# Interface mutations in an antibody Fv designed against muconolactone Delta-isomerase

The target was muconolactone Delta-isomerase from Actinomycetes: MEFLVRTENLLPPETSDETRERLRAAERERAQQLRAAGTLKRLWRVPGRNATVGLYEAEDPAVLHEALTSLPMWKWMDVRVEALATHPQER

The starting Fv, numbered sequentially along each chain, was: VH: QVELVQSGAEVKKPGESLKISCKGSGYTFAIGSIGWVRQAPGKGLEWMGIILPALGEARYSPSFQGQVTISADKSISTAYLQWSSLKASDTAMYYCATFNYYTQSLQYWGQGTLVTVSS VL: DIALTQPASVSGSPGQSITISCTGTSSDTGVLDYASWYQQHPGKAPKLMIYDVSERPSGVSNRFSGSKSGNTASLTISGLQAEDEADYYCSSSELDEGATVFGGGTKLTVL

Here is the predicted structure of the unmutated complex.
């Protein structure tokens, strides 16, 4: 199944530059693992927001949840998920 | 209901090879990570390394680099720890555990595999 | 390399509170930002008791609490019970590598 995942980053503004860089580096590393697994397909930045849109592929919503909660920044993420189905015009 | 089930105890002689296993269930193995921990008799816990099944890549503690091989087979949700030539000092309990990137901890543990190497 | 130092043993009586310390040998106070604590009974696998300095996994009694000050993490067990008698290990890990370092362990005796 494919899922459109909208994420807003709520990392506190008082977070040190050192801590912020460590978290960003860890997030990039974990995202590469999810890409290698085929779970994370694409990411887009939303212009003008500290936000991303991700296309995920997982067998079911539980596998998607497992992937999302494995992200280092999970506790500061506001996440919205839309499950997608193949549109007849795409066949 | 994450469960890690390890292969049974081993009695070996120095110089023999050995491959022990850790089969995972109750989570998505391909996006998980499995660490290996050694505990010599009466001693503390020692982190040996980790397998990243999605990357097909193992990473090792400096103390164990070149001493063991860590691998995985995603098709059967199984991680492996292996020696090409066992030493008496390899006598220990060996645990596998799931690593959780959010908590930065070894969350779920296998029951352990006792390896005894004696002449 | 980072090393974590724990006392070899601590003891307490039933109903008391005890604290086990875990000190990093590096001056980097961030080394324990993700400190974890494991309980191990004889012949059993370790069990995660505390992660992220002070968080308890589901099913862990609120008698177990964690804290950090500078380069020292602490595990506190309140209302000490006989079943708390075990070895306790602290650990630290790198965010992006999964690399884990354990302390030498502390044997808790309940008298």
């Amino acid at each position: 199944m494919e899922f459109l995942v909208r994420t807003e980053n709520l990392l506190p503004p008082e977070t040190s530059d050192e801590t912020r860089e460590r978290l960003r580096a860890a997030e990039r590393e974990r995202a590469q693992q999810l890409r290698a697994a085929g779970t994370l397909k694409r990411l887009w930045r939303v212009p003008g927001r500290n936000a991303t849109v991700g296309l995920y592929e997982a067998e079911d919503p539980a596998v998607l949840h497992e992937a999302l909660t494995s992200l280092p920044m999970w506790k500061w993420m506001d996440v919205r998920v839309e499950a997608l189905a193949t549109h007849p015009q795409e066949r | 209901q994450v469960e890690l089930v390890q292969s049974g105890a081993e009695v070996k002689k120095p110089g023999e090879s050995l491959k022990i296993s850790c089969k995972g269930s109750g989570y998505t193995f391909a996006i998980g990570s499995i660490g290996w921990v050694r505990q010599a008799p009466g001693k503390g816990l020692e982190w040996m390394g980790i397998i990243l099944p999605a990357l097909g890549e193992a990473r090792y503690s400096p103390s164990f680099q070149g001493q063991v091989t860590i691998s995985a087979d995603k098709s059967i949700s199984t991680a492996y720890l292996q020696w090409s030539s066992l030493k008496a000092s390899d006598t220990a309990m060996y645990y596998c555990a799931t690593f959780n990137y959010y908590t930065q901890s070894l969350q779920y543990w296998g029951q352990g595999t006792l390896v005894t190497v004696s002449s | 390399d980072i090393a974590l130092t724990q006392p070899a043993s601590v003891s307490g009586s039933p109903g008391q509170s005890i604290t086990i310390s875990c000190t990093g040998t590096s001056s980097d106070t961030g080394v324990l930002d993700y400190a974890s604590w494991y309980q191990q009974h004889p012949g059993k696998a370790p069990k995660l008791m505390i992660y992220d300095v002070s968080e308890r996994p589901s099913g862990v009694s609120n008698r177990f609490s964690g804290s950090k000050s500078g380069n020292t993490a602490s595990l506190t067990i309140s209302g000490l019970q006989a079943e708390d008698e075990a070895d306790y290990y602290c650990s630290s890990s790198e965010l992006d590598e999964g690399a884990t370092v354990f302390g030498g362990g502390t044997k808790l005796t309940v008298l």

Nothing was measured experimentally; all structures and effects on binding were computational predictions.

## The VH loops and the edges of the site

The first step was VH Y101W, at a CDR-H3 tyrosine that lay against target Arg30 and hydrogen-bonded to Gln33. The variant was predicted to bind better than the starting Fv and became the template, the design on which further mutations were made. The tryptophan contacted target Glu29, Arg30, Gln33 and Pro72, while neighbouring VH Tyr102 gained a backbone-to-backbone hydrogen bond with target Ser70. The larger ring probably helped by spanning the gap between a target helix and the nearby loop.

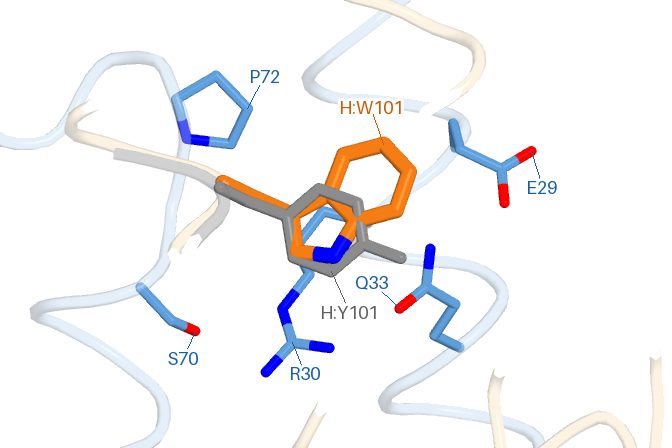
VH Y101W, with the old side chain in gray, the new one in orange, and target Glu29, Arg30, Gln33 and Pro72 in blue. Dashes in these pictures mark polar contacts in a single prediction; the text follows the consensus of the predictions, so the two can differ.

VH T28R replaced a CDR-H1 threonine that hydrogen-bonded to target Glu66 through both backbone and side chain. The variant lost predicted affinity relative to the template. Arginine kept the backbone bond, touched target Val63 and formed a salt bridge with Glu59, but these contacts apparently did not repay the loss of the hydroxyl's bond.

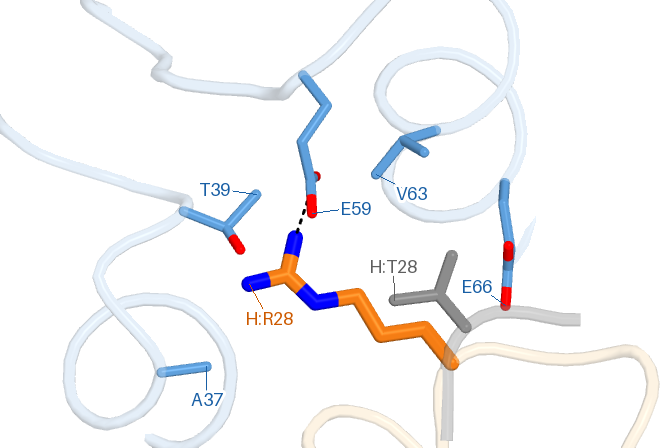
VH T28R near target Glu59, Val63 and Glu66.

VH T28D/Y102F altered the same threonine together with the CDR-H3 tyrosine that rested on target Ser70, Trp74 and Lys75. With this pair, the Fv was expected to bind far less avidly. The complex could not be modelled reliably, so the new contacts were unknown. Repulsion between aspartate and target Glu66 was plausible, although the missing tyrosine hydroxyl could also have mattered.

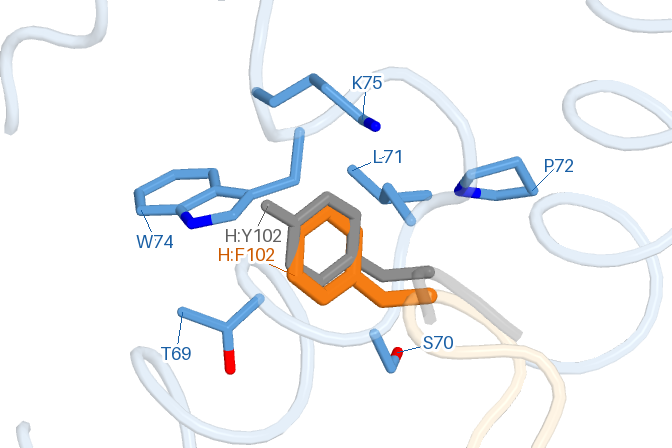
VH Y102F with target Ser70, Trp74 and Lys75.

The next step concerned VH L55K/VL D96I. The CDR-H2 leucine had touched target Gln32 and Gln33, and the CDR-L3 aspartate target Ala25 and Ala26. The pair helped predicted binding and entered the template. Lysine formed a salt bridge with target Glu29 while staying against Gln33, and isoleucine covered target Ala25, Ala26 and Glu29. Adding a positive charge and removing a negative one probably suited the surroundings of this glutamate, but neither mutation was tested alone.

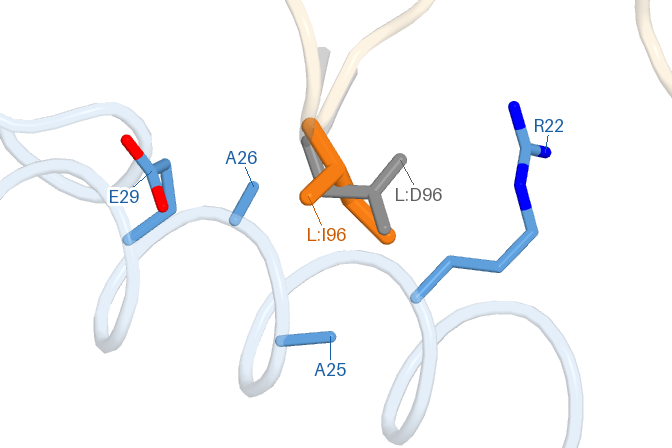
VL D96I beside target Ala25, Ala26 and Glu29.

## Around the target helix bearing Glu29 and Gln33

VH S33P changed a CDR-H1 serine that only grazed target Arg30 and Gln33. When it was made, computed binding was far poorer. No dependable placement of the Fv emerged; proline, which restricts the backbone and lacks an amide hydrogen, may have distorted the loop.

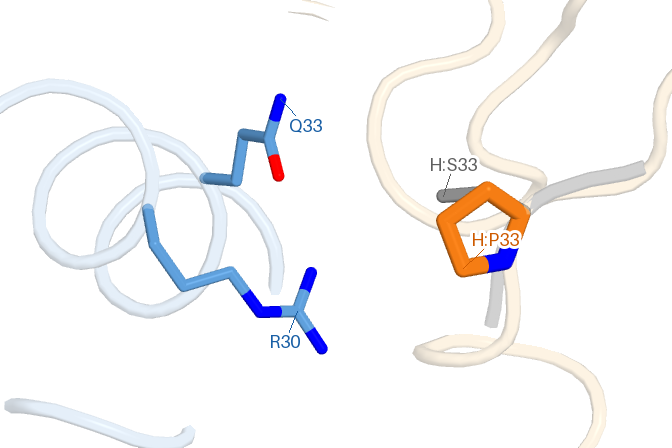
VH S33P near target Arg30 and Gln33.

VH K55V/Y102I exchanged the lysine paired with target Glu29 and the tyrosine lying on target Ser70, Trp74 and Lys75. It was expected to weaken binding greatly. The geometry was again too uncertain to interpret, although valine could not have kept the salt bridge, nor isoleucine supplied an aromatic face.

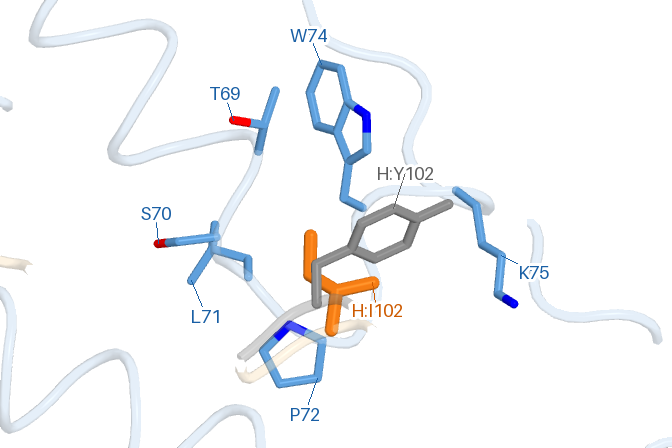
VH Y102I with target Ser70, Pro72, Trp74 and Lys75.

In CDR-H2, VH L52Y/R59K replaced a leucine touching target Gln33 and an arginine salt-bridged to target Glu29. The variant was predicted to bind far worse. Tyrosine still met target Gln33, but lysine found no stable partner, and VH Tyr102 lost its backbone bond to target Ser70. Positive charge without arginine's reach may have been insufficient, or the bulkier ring may have shifted the interface.

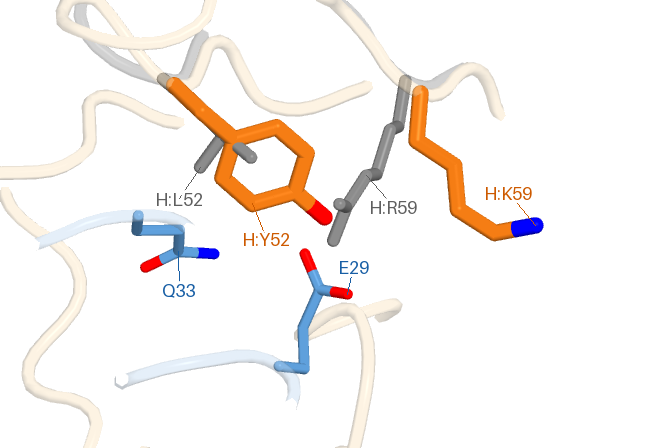
VH L52Y/R59K with target Glu29 and Gln33.

VH A30T enlarged a CDR-H1 alanine in marginal contact with target Ala37. The variant roughly kept its predicted affinity, and the template was left unchanged. Threonine remained equally peripheral, which probably explained the tolerance.

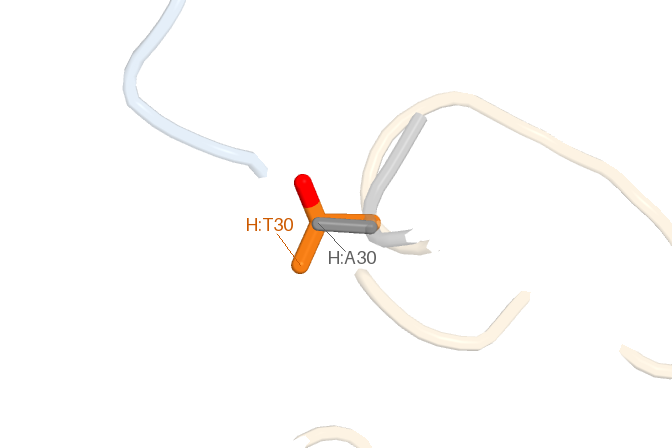
VH A30T, with no target residue near enough to be drawn.

VH Y27F/G56D combined changes at a CDR-H1 tyrosine that brushed target Glu66 and a CDR-H2 glycine with no persistent target contact. With both, the Fv was expected to bind more avidly, and it became the template. Phenylalanine remained marginal and aspartate did not engage the target, so the contacts did not explain the gain.

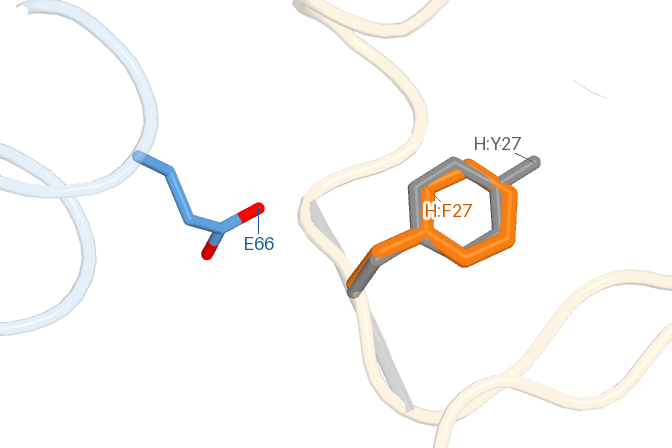
VH Y27F near target Glu66.

## CDR-H3 at the centre of the site

Next came VH W101H/VL L95M. The tryptophan had lain against target Arg30 and Gln33, by now also hydrogen-bonding to the latter, and the CDR-L3 leucine against target Arg22, Leu23 and Ala26. The pair severely hurt predicted binding. Methionine retained the leucine's partners, whereas histidine kept the hydrogen bond but no longer packed against target Gln33. The smaller ring was a likely cause, though a cost from the more flexible methionine could not be excluded.

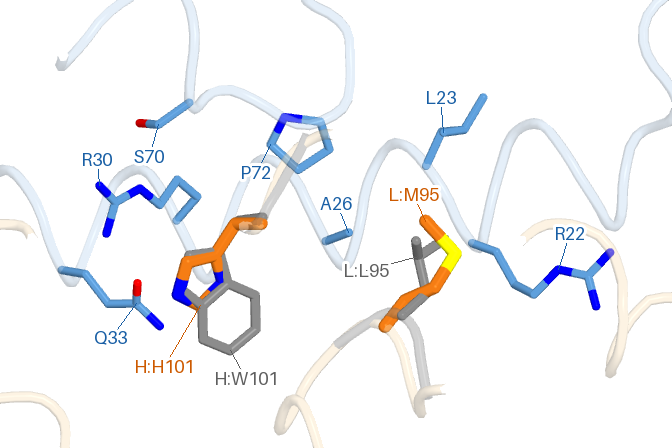
VH W101H/VL L95M with target Arg22, Leu23, Ala26, Arg30 and Gln33.

VH K55F/Y102V returned to the lysine at target Glu29 and the tyrosine at target Ser70, Trp74 and Lys75. When both were replaced, modelled binding was much poorer. Phenylalanine spread over target Gln32, Gln33 and Ala36 without a salt bridge, valine reached only target Ser70, and VH Trp101 lost its hydrogen bond. The added packing apparently could not offset these losses.

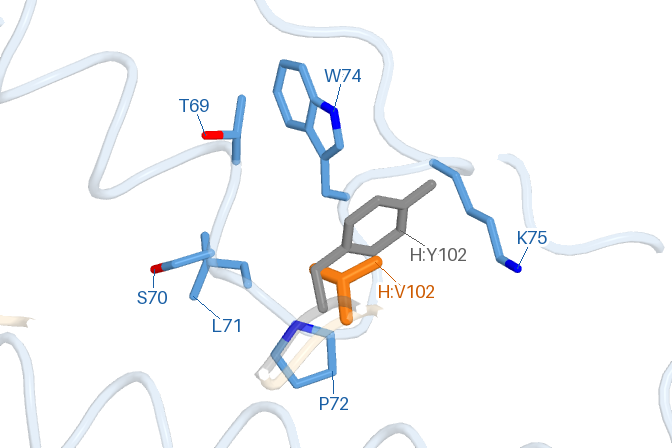
VH Y102V with target Ser70, Trp74 and Lys75.

VH W101Y/Y102R changed the adjacent aromatics, the first facing target Arg30 and Gln33 and the second target Ser70, Trp74 and Lys75. It was expected to weaken binding sharply. The restored tyrosine kept the tryptophan's partners, although the first step had favored the larger ring. Arginine bonded to the backbone of target Thr69 and touched Ser70, Leu71 and Trp74, but gave up the Ser70 backbone bond and the Lys75 contact. Both mutations probably contributed.

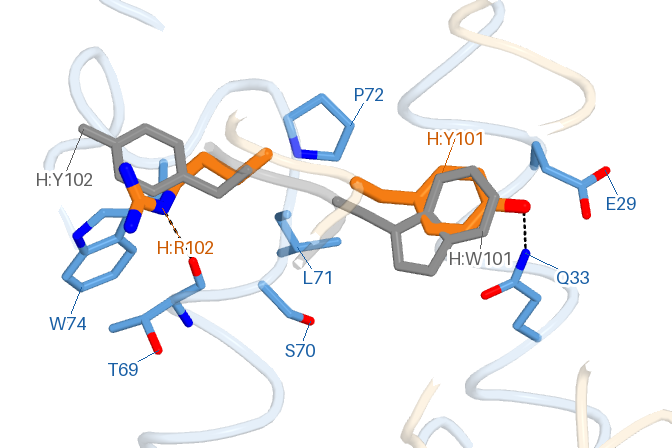
VH W101Y/Y102R with target Gln33, Thr69, Ser70 and Trp74.

VH W101T/VL G30D replaced the tryptophan on target Arg30 and Gln33 and a CDR-L1 glycine that scarcely reached target Arg22. The variant was predicted to bind much worse. Threonine bonded to the backbone of target Ser70 instead of contacting Arg30 and Gln33, and VH Tyr102 lost its own bond to that serine. The aspartate stayed peripheral, leaving the missing ring as the more evident, though unproven, explanation.

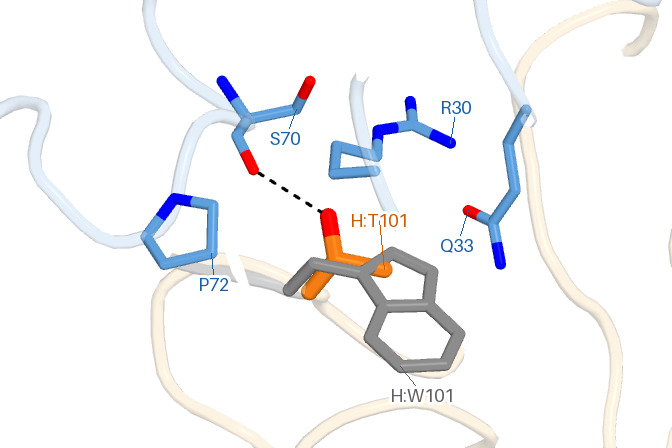
VH W101T with target Arg30, Gln33 and Ser70.

## The flanking loops of VH and VL

VH F27H/K55Y altered the phenylalanine at the fringe of target Glu66 and the lysine contacting target Glu29 and Gln33. The variant suffered a large loss of predicted affinity. Tyrosine packed broadly along the helix, hydrogen-bonding to target Glu29 and the backbone of Gln33. Histidine met target Val63, while VH Thr28 lost that contact and its bonds to target Glu66. Those bonds and the salt bridge may have been worth more than their replacements.

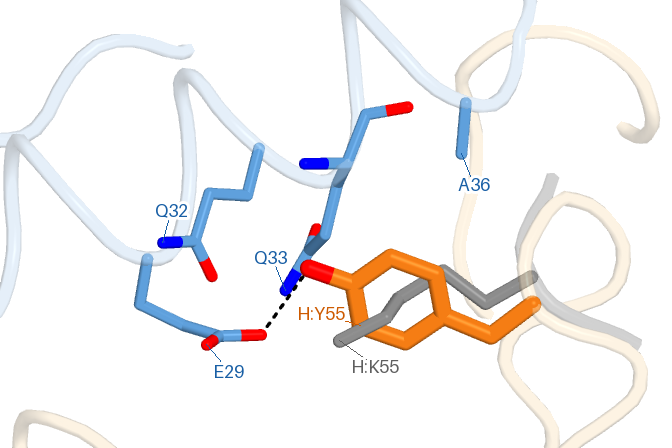
VH K55Y beside target Glu29, Gln32, Gln33 and Ala36.

VH A54W/VL L95I changed a CDR-H2 alanine against target Ala37 and the leucine against target Arg22, Leu23 and Ala26. With these mutations, the Fv was expected to bind far less avidly. Tryptophan covered target Gln33, Ala36 and Ala37, but VH Leu52 and VH Lys55 lost their hold on that helix, suggesting that the ring crowded its neighbours. Isoleucine also failed to reach target Leu23.

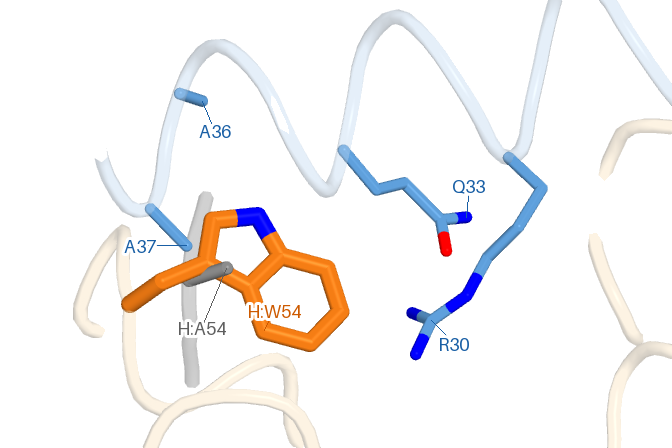
VH A54W beside target Gln33, Ala36 and Ala37.

VL D52E/I96S concerned a CDR-L2 aspartate salt-bridged to target Lys75 and the isoleucine on target Ala25, Ala26 and Glu29. The pair helped predicted binding and was retained. Glutamate preserved the bridge, and serine touched only target Ala25. Elsewhere, VH Trp101 regained target Glu29, VH Ala54 met target Gln33, and the backbone of VL Gly30 bonded to target Arg22. The longer acid, the smaller CDR-L3 residue or both may have let the Fv settle more closely.

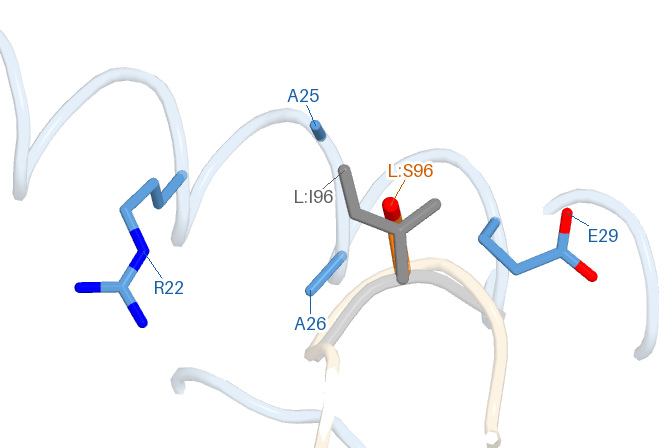
VL I96S with target Arg22, Ala25, Ala26 and Glu29.

## The interface as a whole

The best design carried VH Y27F/L55K/G56D/Y101W and VL D52E/D96S. It had a confidently modelled interface and was predicted to bind far better than the starting Fv.

Its sequence was: VH: QVELVQSGAEVKKPGESLKISCKGSGFTFAIGSIGWVRQAPGKGLEWMGIILPAKDEARYSPSFQGQVTISADKSISTAYLQWSSLKASDTAMYYCATFNWYTQSLQYWGQGTLVTVSS VL: DIALTQPASVSGSPGQSITISCTGTSSDTGVLDYASWYQQHPGKAPKLMIYEVSERPSGVSNRFSGSKSGNTASLTISGLQAEDEADYYCSSSELSEGATVFGGGTKLTVL

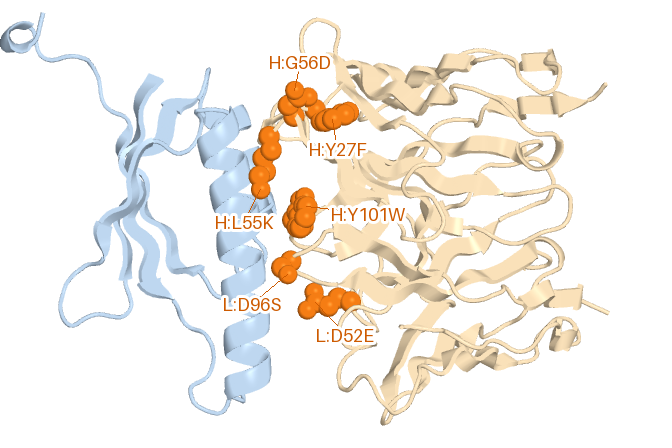
The whole final complex, with the target in pale blue, the Fv in pale orange and side chains differing from the start as orange spheres.

At the centre, the predictions favored large aromatics: VH Trp101 against target Glu29, Arg30 and Gln33, and VH Tyr102 against target Ser70, Trp74 and Lys75. Around them they favored complementary charges, with VH Lys55 and VH Arg59 at target Glu29, VL Asp33 at target Arg22, and VL Glu52 at target Lys75. VH Thr28 supplied a short hydrogen-bonding side chain for target Glu66. Aliphatic packing came from VL Leu95 on target Arg22 and Ala26, and from the unvaried VH Ile31 on target Leu34, Glu66 and Ala67. Small residues appeared to suit the sites of VH Ala54 and VL Ser96.

The predictions disfavored a charge in place of VH Thr28, proline in place of VH Ser33, bulk in place of VH Ala54, replacement of either central aromatic, and loss of either salt bridge to target Glu29. Most of these preferences rested on paired mutations and were therefore tentative, but new contacts repeatedly failed to improve predicted binding when they came at the expense of established hydrogen bonds and salt bridges.